Side-chain replacements in a nanobody against a MoaD family protein

The target is a MoaD family protein from a Candidatus Bathyarchaeota archaeon.

Target sequence: MSVRVRVLLHANFRETVGKREIIEEINSNSTLRDILDKLAQKYGRDFKQIVDPGTGAISLEFLVSINGRIMRDANVKLNNDDVLILSIPVGGG

Starting nanobody, numbered sequentially along the chain: QVQLQESGGGLVQPGGSLRLSCIASGRSQQVFHAGWFRQVPGKERTFVSGIMLGAHQWYYVNSVKGRFTISRDRAKNTVYLQMNSLKPEDTAVYYCAANRDITDEQYWGQGTQVTVSS

Modelled complex:
Amino acid sequence: MSVRVRVLLHANFRETVGKREIIEEINSNSTLRDILDKLAQKYGRDFKQIVDPGTGAISLEFLVSINGRIMRDANVKLNNDDVLILSIPVGGG
Amino acid sequence: QVQLQESGGGLVQPGGSLRLSCIASGRSQQVFHAGWFRQVPGKERTFVSGIMLGAHQWYYVNSVKGRFTISRDRAKNTVYLQMNSLKPEDTAVYYCAANRDITDEQYWGQGTQVTVSS
């Protein structure tokens, strides 16, 4: 089975991919880490820097959000129609 | 440190509209991300819409895209959710949530009931 995840791309991720939004189809057992690895294979090292490969921790240099919740750990399951945001932290206002 | 208060819920017929408000108080000046979630009894809260305040960007789940609009009034420290073309499946308690810092826990309001039925 597969699930579809909407990936909203900002900052350098948007520039690297050339789109504001992409749709990724992945296996139903896939985690946030798995989709980030897939994007790194497709688009290069900017996506490799998001997650510590040993721990699964998300770097504080990046904003990663699933469905409006900020993620600190990439070892979380993805569900169909999840909205994933990839950006950098920007001060509030 | 941030208090959130939702208002604007109520009973409305299918096809109707409501505008939800989320007023932030306390140490709310640094809020960078805010959003709306909804919860049907017995289910987990699910995401509806979000706004990244510093980046001036907003986003929605597919089921509400085109019907709901998130916005803000910086002077009133308020985030809105305009809900149009409401359907019975939109019935839920709606919660406002916010983050001050990428490392902080998310802050939550008390919720406001939205009921869409004939």
């Amino acid at each position: 089975m597969s699930v579809r995840v909407r990936v909203l791309l900002h900052a350098n991720f948007r520039e690297t991919v050339g789109k504001r939004e992409i749709i990724e189809e992945i296996n139903s057992n896939s985690t946030l880490r798995d989709i980030l690895d897939k994007l790194a294979q497709k688009y290069g090292r900017d996506f490799k820097q998001i997650v510590d490969p040993g721990t699964g921790a998300i770097s504080l240099e990046f904003l990663v959000s699933i469905n409006g919740r900020i993620m600190r750990d990439a070892n979380v399951k993805l569900n169909n129609d999840d909205v994933l945001i990839l950006s950098i932290p920007v001060g509030g206002g | 440190q941030v208090q959130l208060q939702e208002s604007g819920g109520g009973l409305v017929q299918p096809g109707g509209s409501l505008r939800l408000s989320c007023i932030a108080s306390g140490r709310s000046q640094q809020v960078f991300h805010a959003g709306w979630f909804r919860q049907v009894p017995g289910k987990e809260r699910t995401f509806v819409s979000g706004i990244m305040l510093g980046a001036h960007q907003w986003y929605y789940v597919n089921s509400v895209k085109g019907r709901f609009t998130i916005s803000r009034d910086r002077a009133k420290n308020t985030v809105y959710l305009q809900m149009n073309s409401l359907k019975p499946e939109d019935t839920a308690v709606y919660y406002c949530a916010a983050n001050r810092d990428i490392t902080d826990e998310q802050y939550w309001g008390q919720g406001t009931q939205v009921t869409v039925s004939s």

All structures and outcomes here are computed by comparing predicted interfaces, and none is measured.

The first mutant has tyrosine in place of Phe32 in the binder's CDR1. The predicted verdict is a loss. Phenylalanine rests against the target's Leu63 and Ile70, while the mutant cannot be placed reliably on the target. The added hydroxyl plausibly suits these nonpolar neighbors poorly. The starting design remains the template, the best design so far.

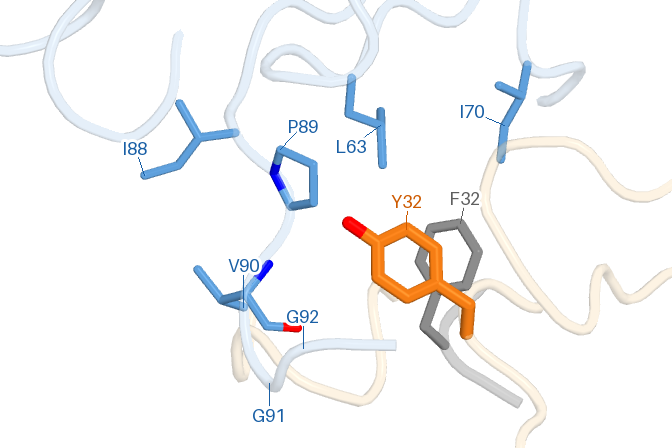
Tyrosine in place of Phe32 near the target's Leu63, Ile70 and Pro89, with the old side chain gray, the new one orange and target residues blue. These views use one predicted model apiece and draw its polar contacts as dashes; the description keeps to bonds found in a majority of the models.

Next comes glutamine in place of Gly54 in CDR2, which is predicted to be detrimental. The glycine only grazes the target's Val90 and Gly91, and with glutamine the binding mode becomes uncertain. There may be little room for a side chain here, or the loop may need glycine's backbone freedom.

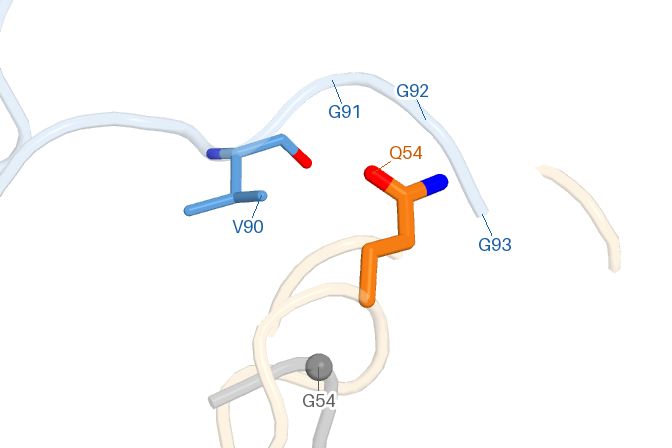
Glutamine in place of Gly54, with the target's Val90 to Gly93.

With histidine in place of Gln29, serine in place of Val31 and tyrosine in place of Gly54, modelled binding is far worse than the template's. All three original residues lie along the target's C-terminal tail, where the binder's Val31 makes a backbone-to-backbone hydrogen bond with the target's Gly93. No dependable complex emerges, and the loss cannot be assigned to any one replacement.

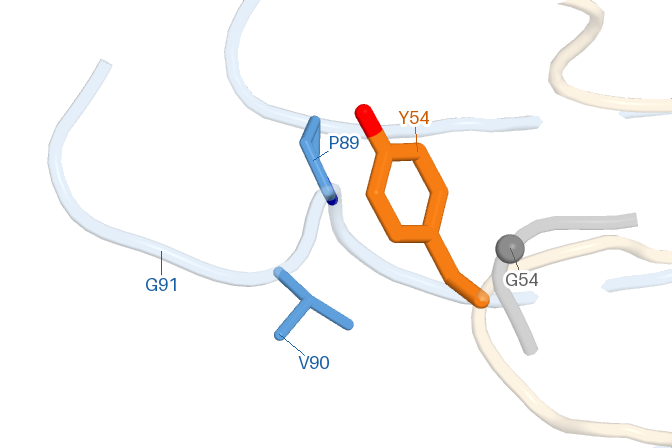
Tyrosine in place of Gly54, with the target's Pro89, Val90 and Gly91.

Predicted affinity drops steeply with glycine in place of Ala55, threonine in place of Tyr59 and glycine in place of Ile102. In the template, Tyr59 of CDR2 covers the target's Leu8 and Ile85, Ile102 of CDR3 meets its Leu63 and Pro89, and Ala55 brushes its Val90. Every replacement is smaller, so lost nonpolar surface is a likely cause, though the mutant's position is too uncertain to confirm it.

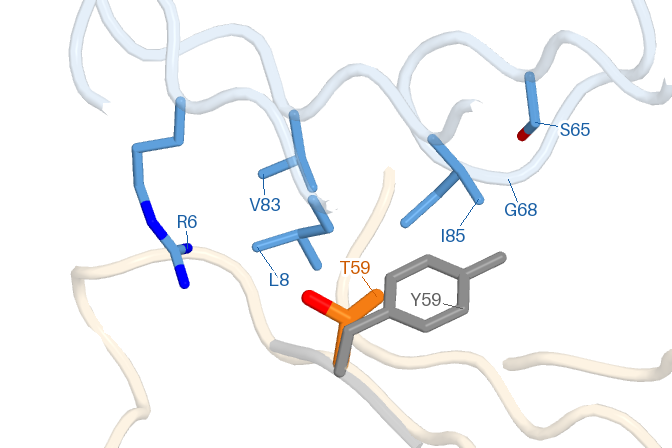
Threonine in place of Tyr59, laid onto the template's pose, with the target's Leu8, Val83 and Ile85.

Now take tryptophan in place of Phe32, lysine in place of Tyr59 and glutamine in place of Ile102. The computed verdict is a large loss, with no trustworthy placement. All three binder positions face hydrophobic target residues. Extra bulk at 32, charge at 59 and polarity at 102 could each be responsible.

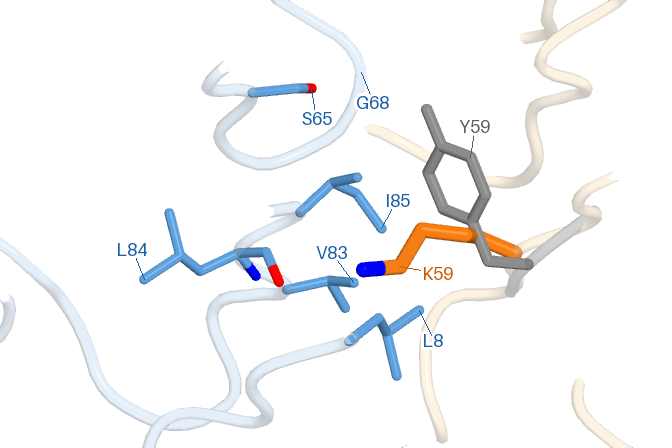
Lysine in place of Tyr59, laid onto the template's pose, with the target's Leu8, Val83 and Ile85.

A mutant with serine in place of Gln29, proline in place of Asp104 and glutamine in place of Glu105 is predicted to be beneficial. Neither acidic CDR3 residue had a stable contact, but Pro104 now leans on the target's Arg72. Gln105 remains unengaged, and Ser29 gives up a faint touch on the target's tail. In the binder's framework, Asn62 loses its hydrogen bond to the target's Arg6, and Trp108 its contact with the target's Arg69. Proline may help by adding contact and stiffening the loop, but its share is not isolated. This mutant becomes the template.

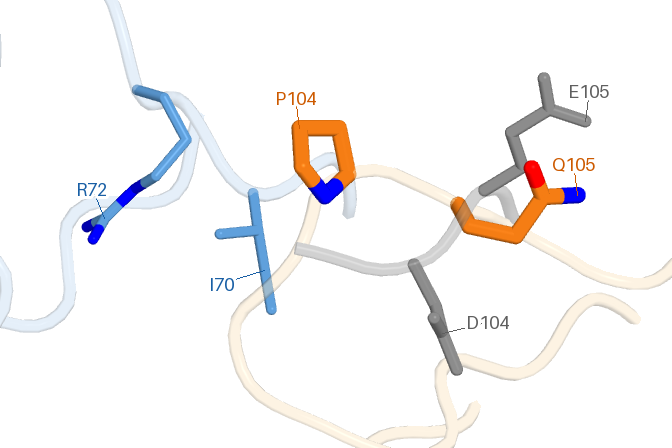
Proline in place of Asp104 and glutamine in place of Glu105, with the old binder laid onto the new pose, near the target's Ile70 and Arg72.

With leucine in place of Val31 in CDR1, expected binding is on par with the template's. Valine by now only skims the target's Gly92, and leucine makes no lasting contact, so this side chain seems to contribute little. Valine stays.

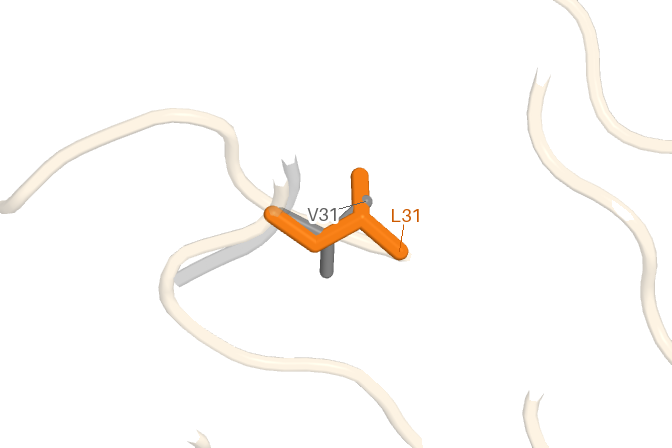
Leucine in place of Val31, with no target residue close enough to be drawn.

For histidine in place of Val31, glutamine in place of Gly54 and methionine in place of Ala55, predicted affinity falls sharply. Small residues lightly touching the target's Val90 to Gly92 all become larger, and the complex is no longer well defined. Crowding is plausible, and Gln54 was already unfavorable alone, but the other two replacements may add to the loss.

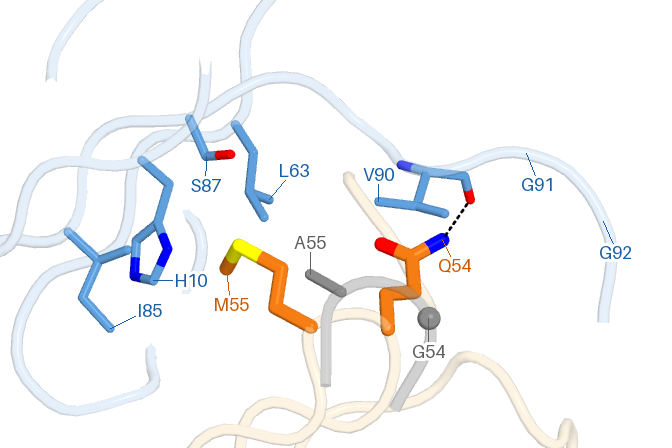
Methionine in place of Ala55 and glutamine in place of Gly54, with the target's His10 and Val90 to Gly92.

Consider aspartate in place of Gln106 in CDR3. The predicted verdict is a heavy loss. Glutamine hydrogen-bonds to the backbone of the target's Gly68, whereas the mutant finds no clear position. Aspartate is shorter and its carboxylate cannot donate a hydrogen bond, so it probably cannot take over that role.

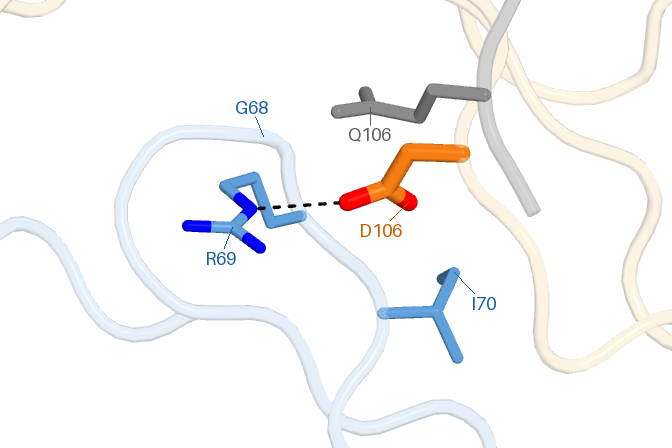
Aspartate in place of Gln106, with the target's Gly68, Arg69 and Ile70.

The combination of histidine in place of Phe32, aspartate in place of Tyr59 and threonine in place of Ile102 is computed to be strongly detrimental. The original side chains together cover the target's Leu8, Leu63, Ile70, Ile85 and Pro89. Each replacement is smaller and more polar, which presumably makes a poor match for that oily surface. The mutant yields no credible arrangement from which to tell their effects apart.

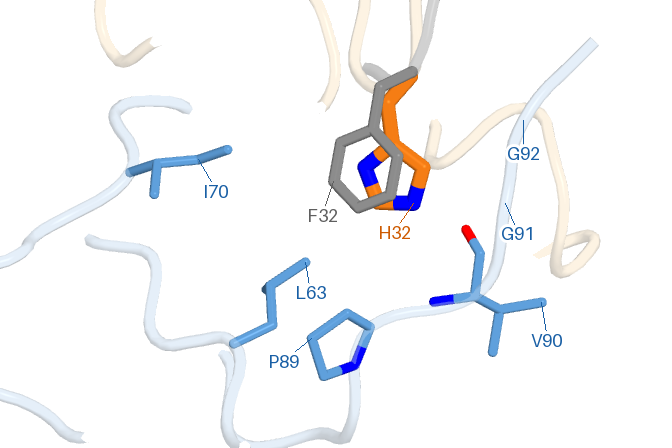
Histidine in place of Phe32, laid onto the template's pose, with the target's Leu63, Ile70 and Pro89.

With leucine in place of Asn99 in CDR3, modelled binding is much worse than the template's. Asparagine sits against the target's Ile70, so leucine might seem a natural partner, yet the mutant has no settled placement. The contacts do not explain this result.

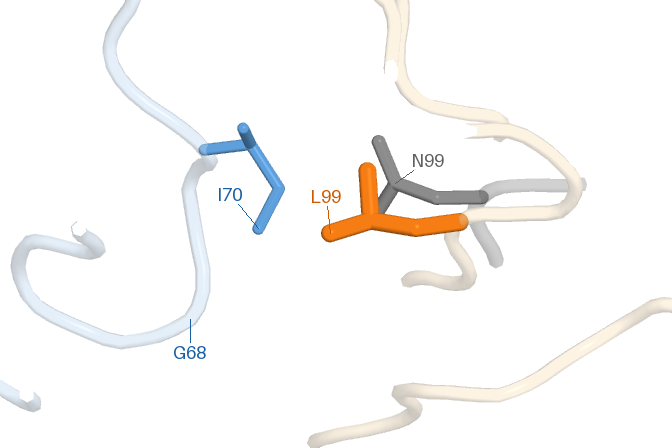
Leucine in place of Asn99, with the target's Gly68 and Ile70.

For leucine in place of Gln57 in CDR2, predicted affinity rises greatly. Glutamine touches the target's His10 and hydrogen-bonds to it. Leucine gives up that bond, keeps the contact and also reaches the target's Ile85. Covering nonpolar surface here appears to be worth more than the hydrogen bond, perhaps because water competes for such bonds. This mutant is the new template.

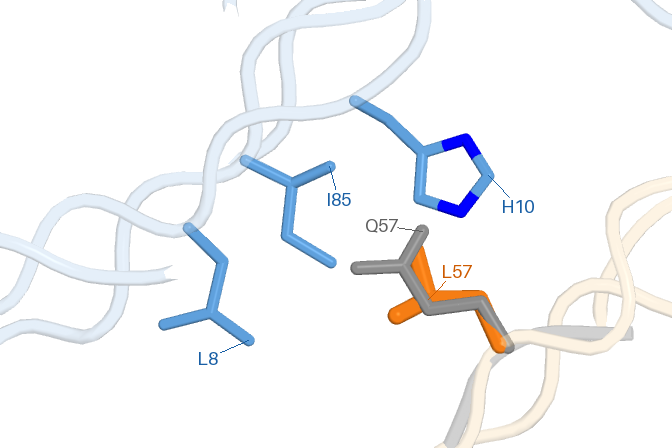
Leucine in place of Gln57, with the target's Leu8, His10 and Ile85.

The following mutant has aspartate in place of Leu57. The computed verdict is a loss. Aspartate touches the target's His10 and restores a hydrogen bond to it, but no longer meets the target's Ile85. Both polar residues tried here make that bond and both trail leucine, which supports a preference for a hydrophobic side chain. Leucine stays.

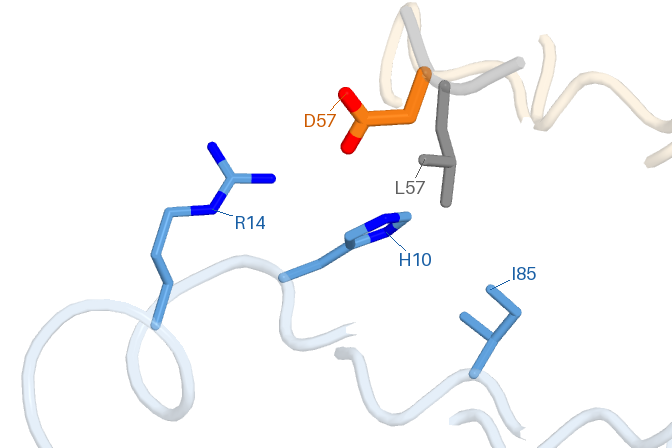
Aspartate in place of Leu57, with the target's His10, Arg14 and Ile85.

A CDR3 mutant with proline in place of Asn99, lysine in place of Arg100 and arginine in place of Ile102 is predicted to be detrimental. Pro99 still meets the target's Ile70, and position 100 has no regular partner either way. Arg102 keeps the target's Pro89 but lets go of its Leu60, which isoleucine touches in this template. Elsewhere, the binder's Ala55 gains the target's His10, but Phe32 leaves the target's Leu63 and Ile70, and His33 leaves the target's Gly68. The altered loop seems to unsettle its CDR1 neighbors, though no single replacement can be blamed.

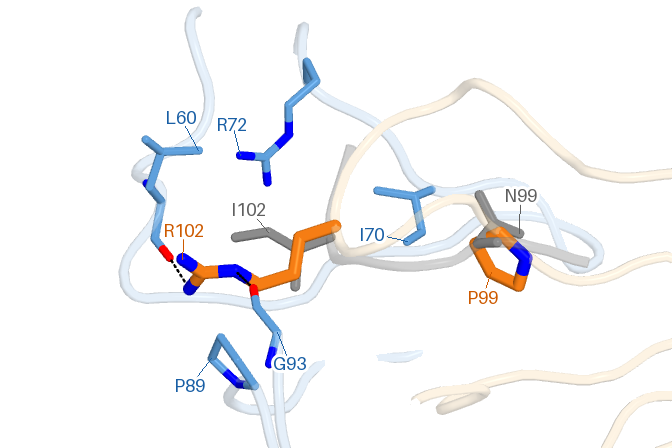
Arginine in place of Ile102 and proline in place of Asn99, with the target's Leu60, Ile70 and Pro89.

With phenylalanine in place of Met52 in CDR2, expected binding is better than the template's. Methionine lies against the target's Leu63 and Ile85, and the ring keeps both while extending to its Ile70. The binder's Ile102 loses contact with the target's Leu60, but a broad, rigid ring filling the hydrophobic patch apparently outweighs that. This mutant becomes the template.

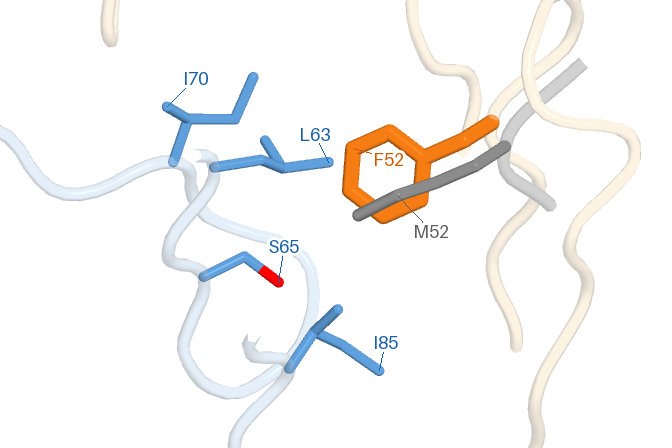
Phenylalanine in place of Met52, with the target's Leu63, Ser65, Ile70 and Ile85.

Aspartate in place of Gln106 returns on this template, and predicted affinity goes down by a wide margin. This time the complex is defined: aspartate rests against the target's Arg69 and forms a salt bridge with it, while the hydrogen bond to the target's Gly68 backbone disappears. The charge pair apparently cannot make up for what glutamine provides, so Gln106 is kept.

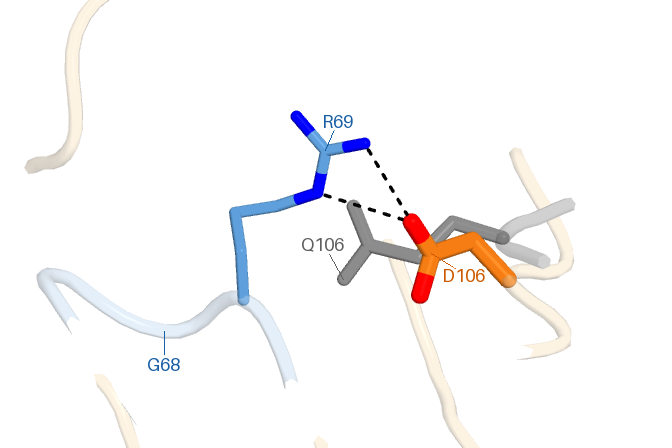
Aspartate in place of Gln106, with the target's Gly68 and Arg69.

The best design overall carries Ser29, Phe52, Leu57, Pro104 and Gln105. It is predicted to bind far better than the starting nanobody, with a confidently modelled interface.

Final sequence: QVQLQESGGGLVQPGGSLRLSCIASGRSSQVFHAGWFRQVPGKERTFVSGIFLGAHLWYYVNSVKGRFTISRDRAKNTVYLQMNSLKPEDTAVYYCAANRDITPQQYWGQGTQVTVSS

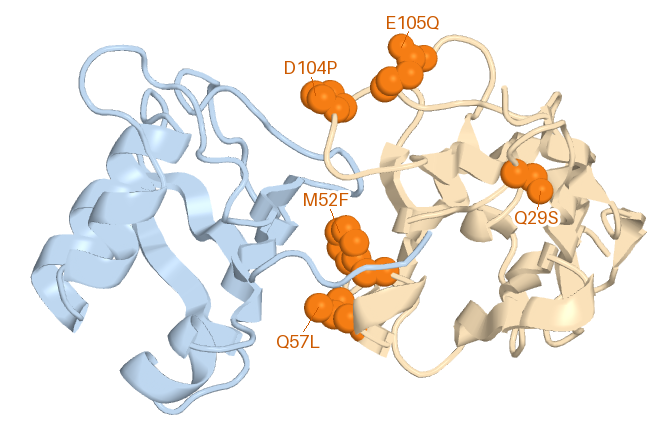
The whole final complex, with the target pale blue, the binder pale orange and the side chains that differ from the start as orange spheres.

The predictions favor a binder that covers the target's hydrophobic face of Leu8, Leu63, Ile70, Ile85 and Pro89. On the binder, that means phenylalanine at 32 and 52, leucine at 57 beside the target's His10, and probably Tyr59 and Ile102, which were changed only in groups. They also favor glutamine at 106 for its hydrogen bond to the target's Gly68 backbone, asparagine over leucine at 99, and the CDR3 whose Pro104 meets the target's Arg72. The framework's Phe37, Phe47 and Trp108 lie along the target's Asn67 to Arg69, and the backbone of its Tyr60 hydrogen-bonds to the target's Arg6, though none of these was varied.

The predictions disfavor polar or charged replacements on the hydrophobic face, even a hydroxyl added to the binder's Phe32, and larger residues in place of its Gly54. They also warn against trading leucine at 57 for a hydrogen bond, or glutamine at 106 for a salt bridge.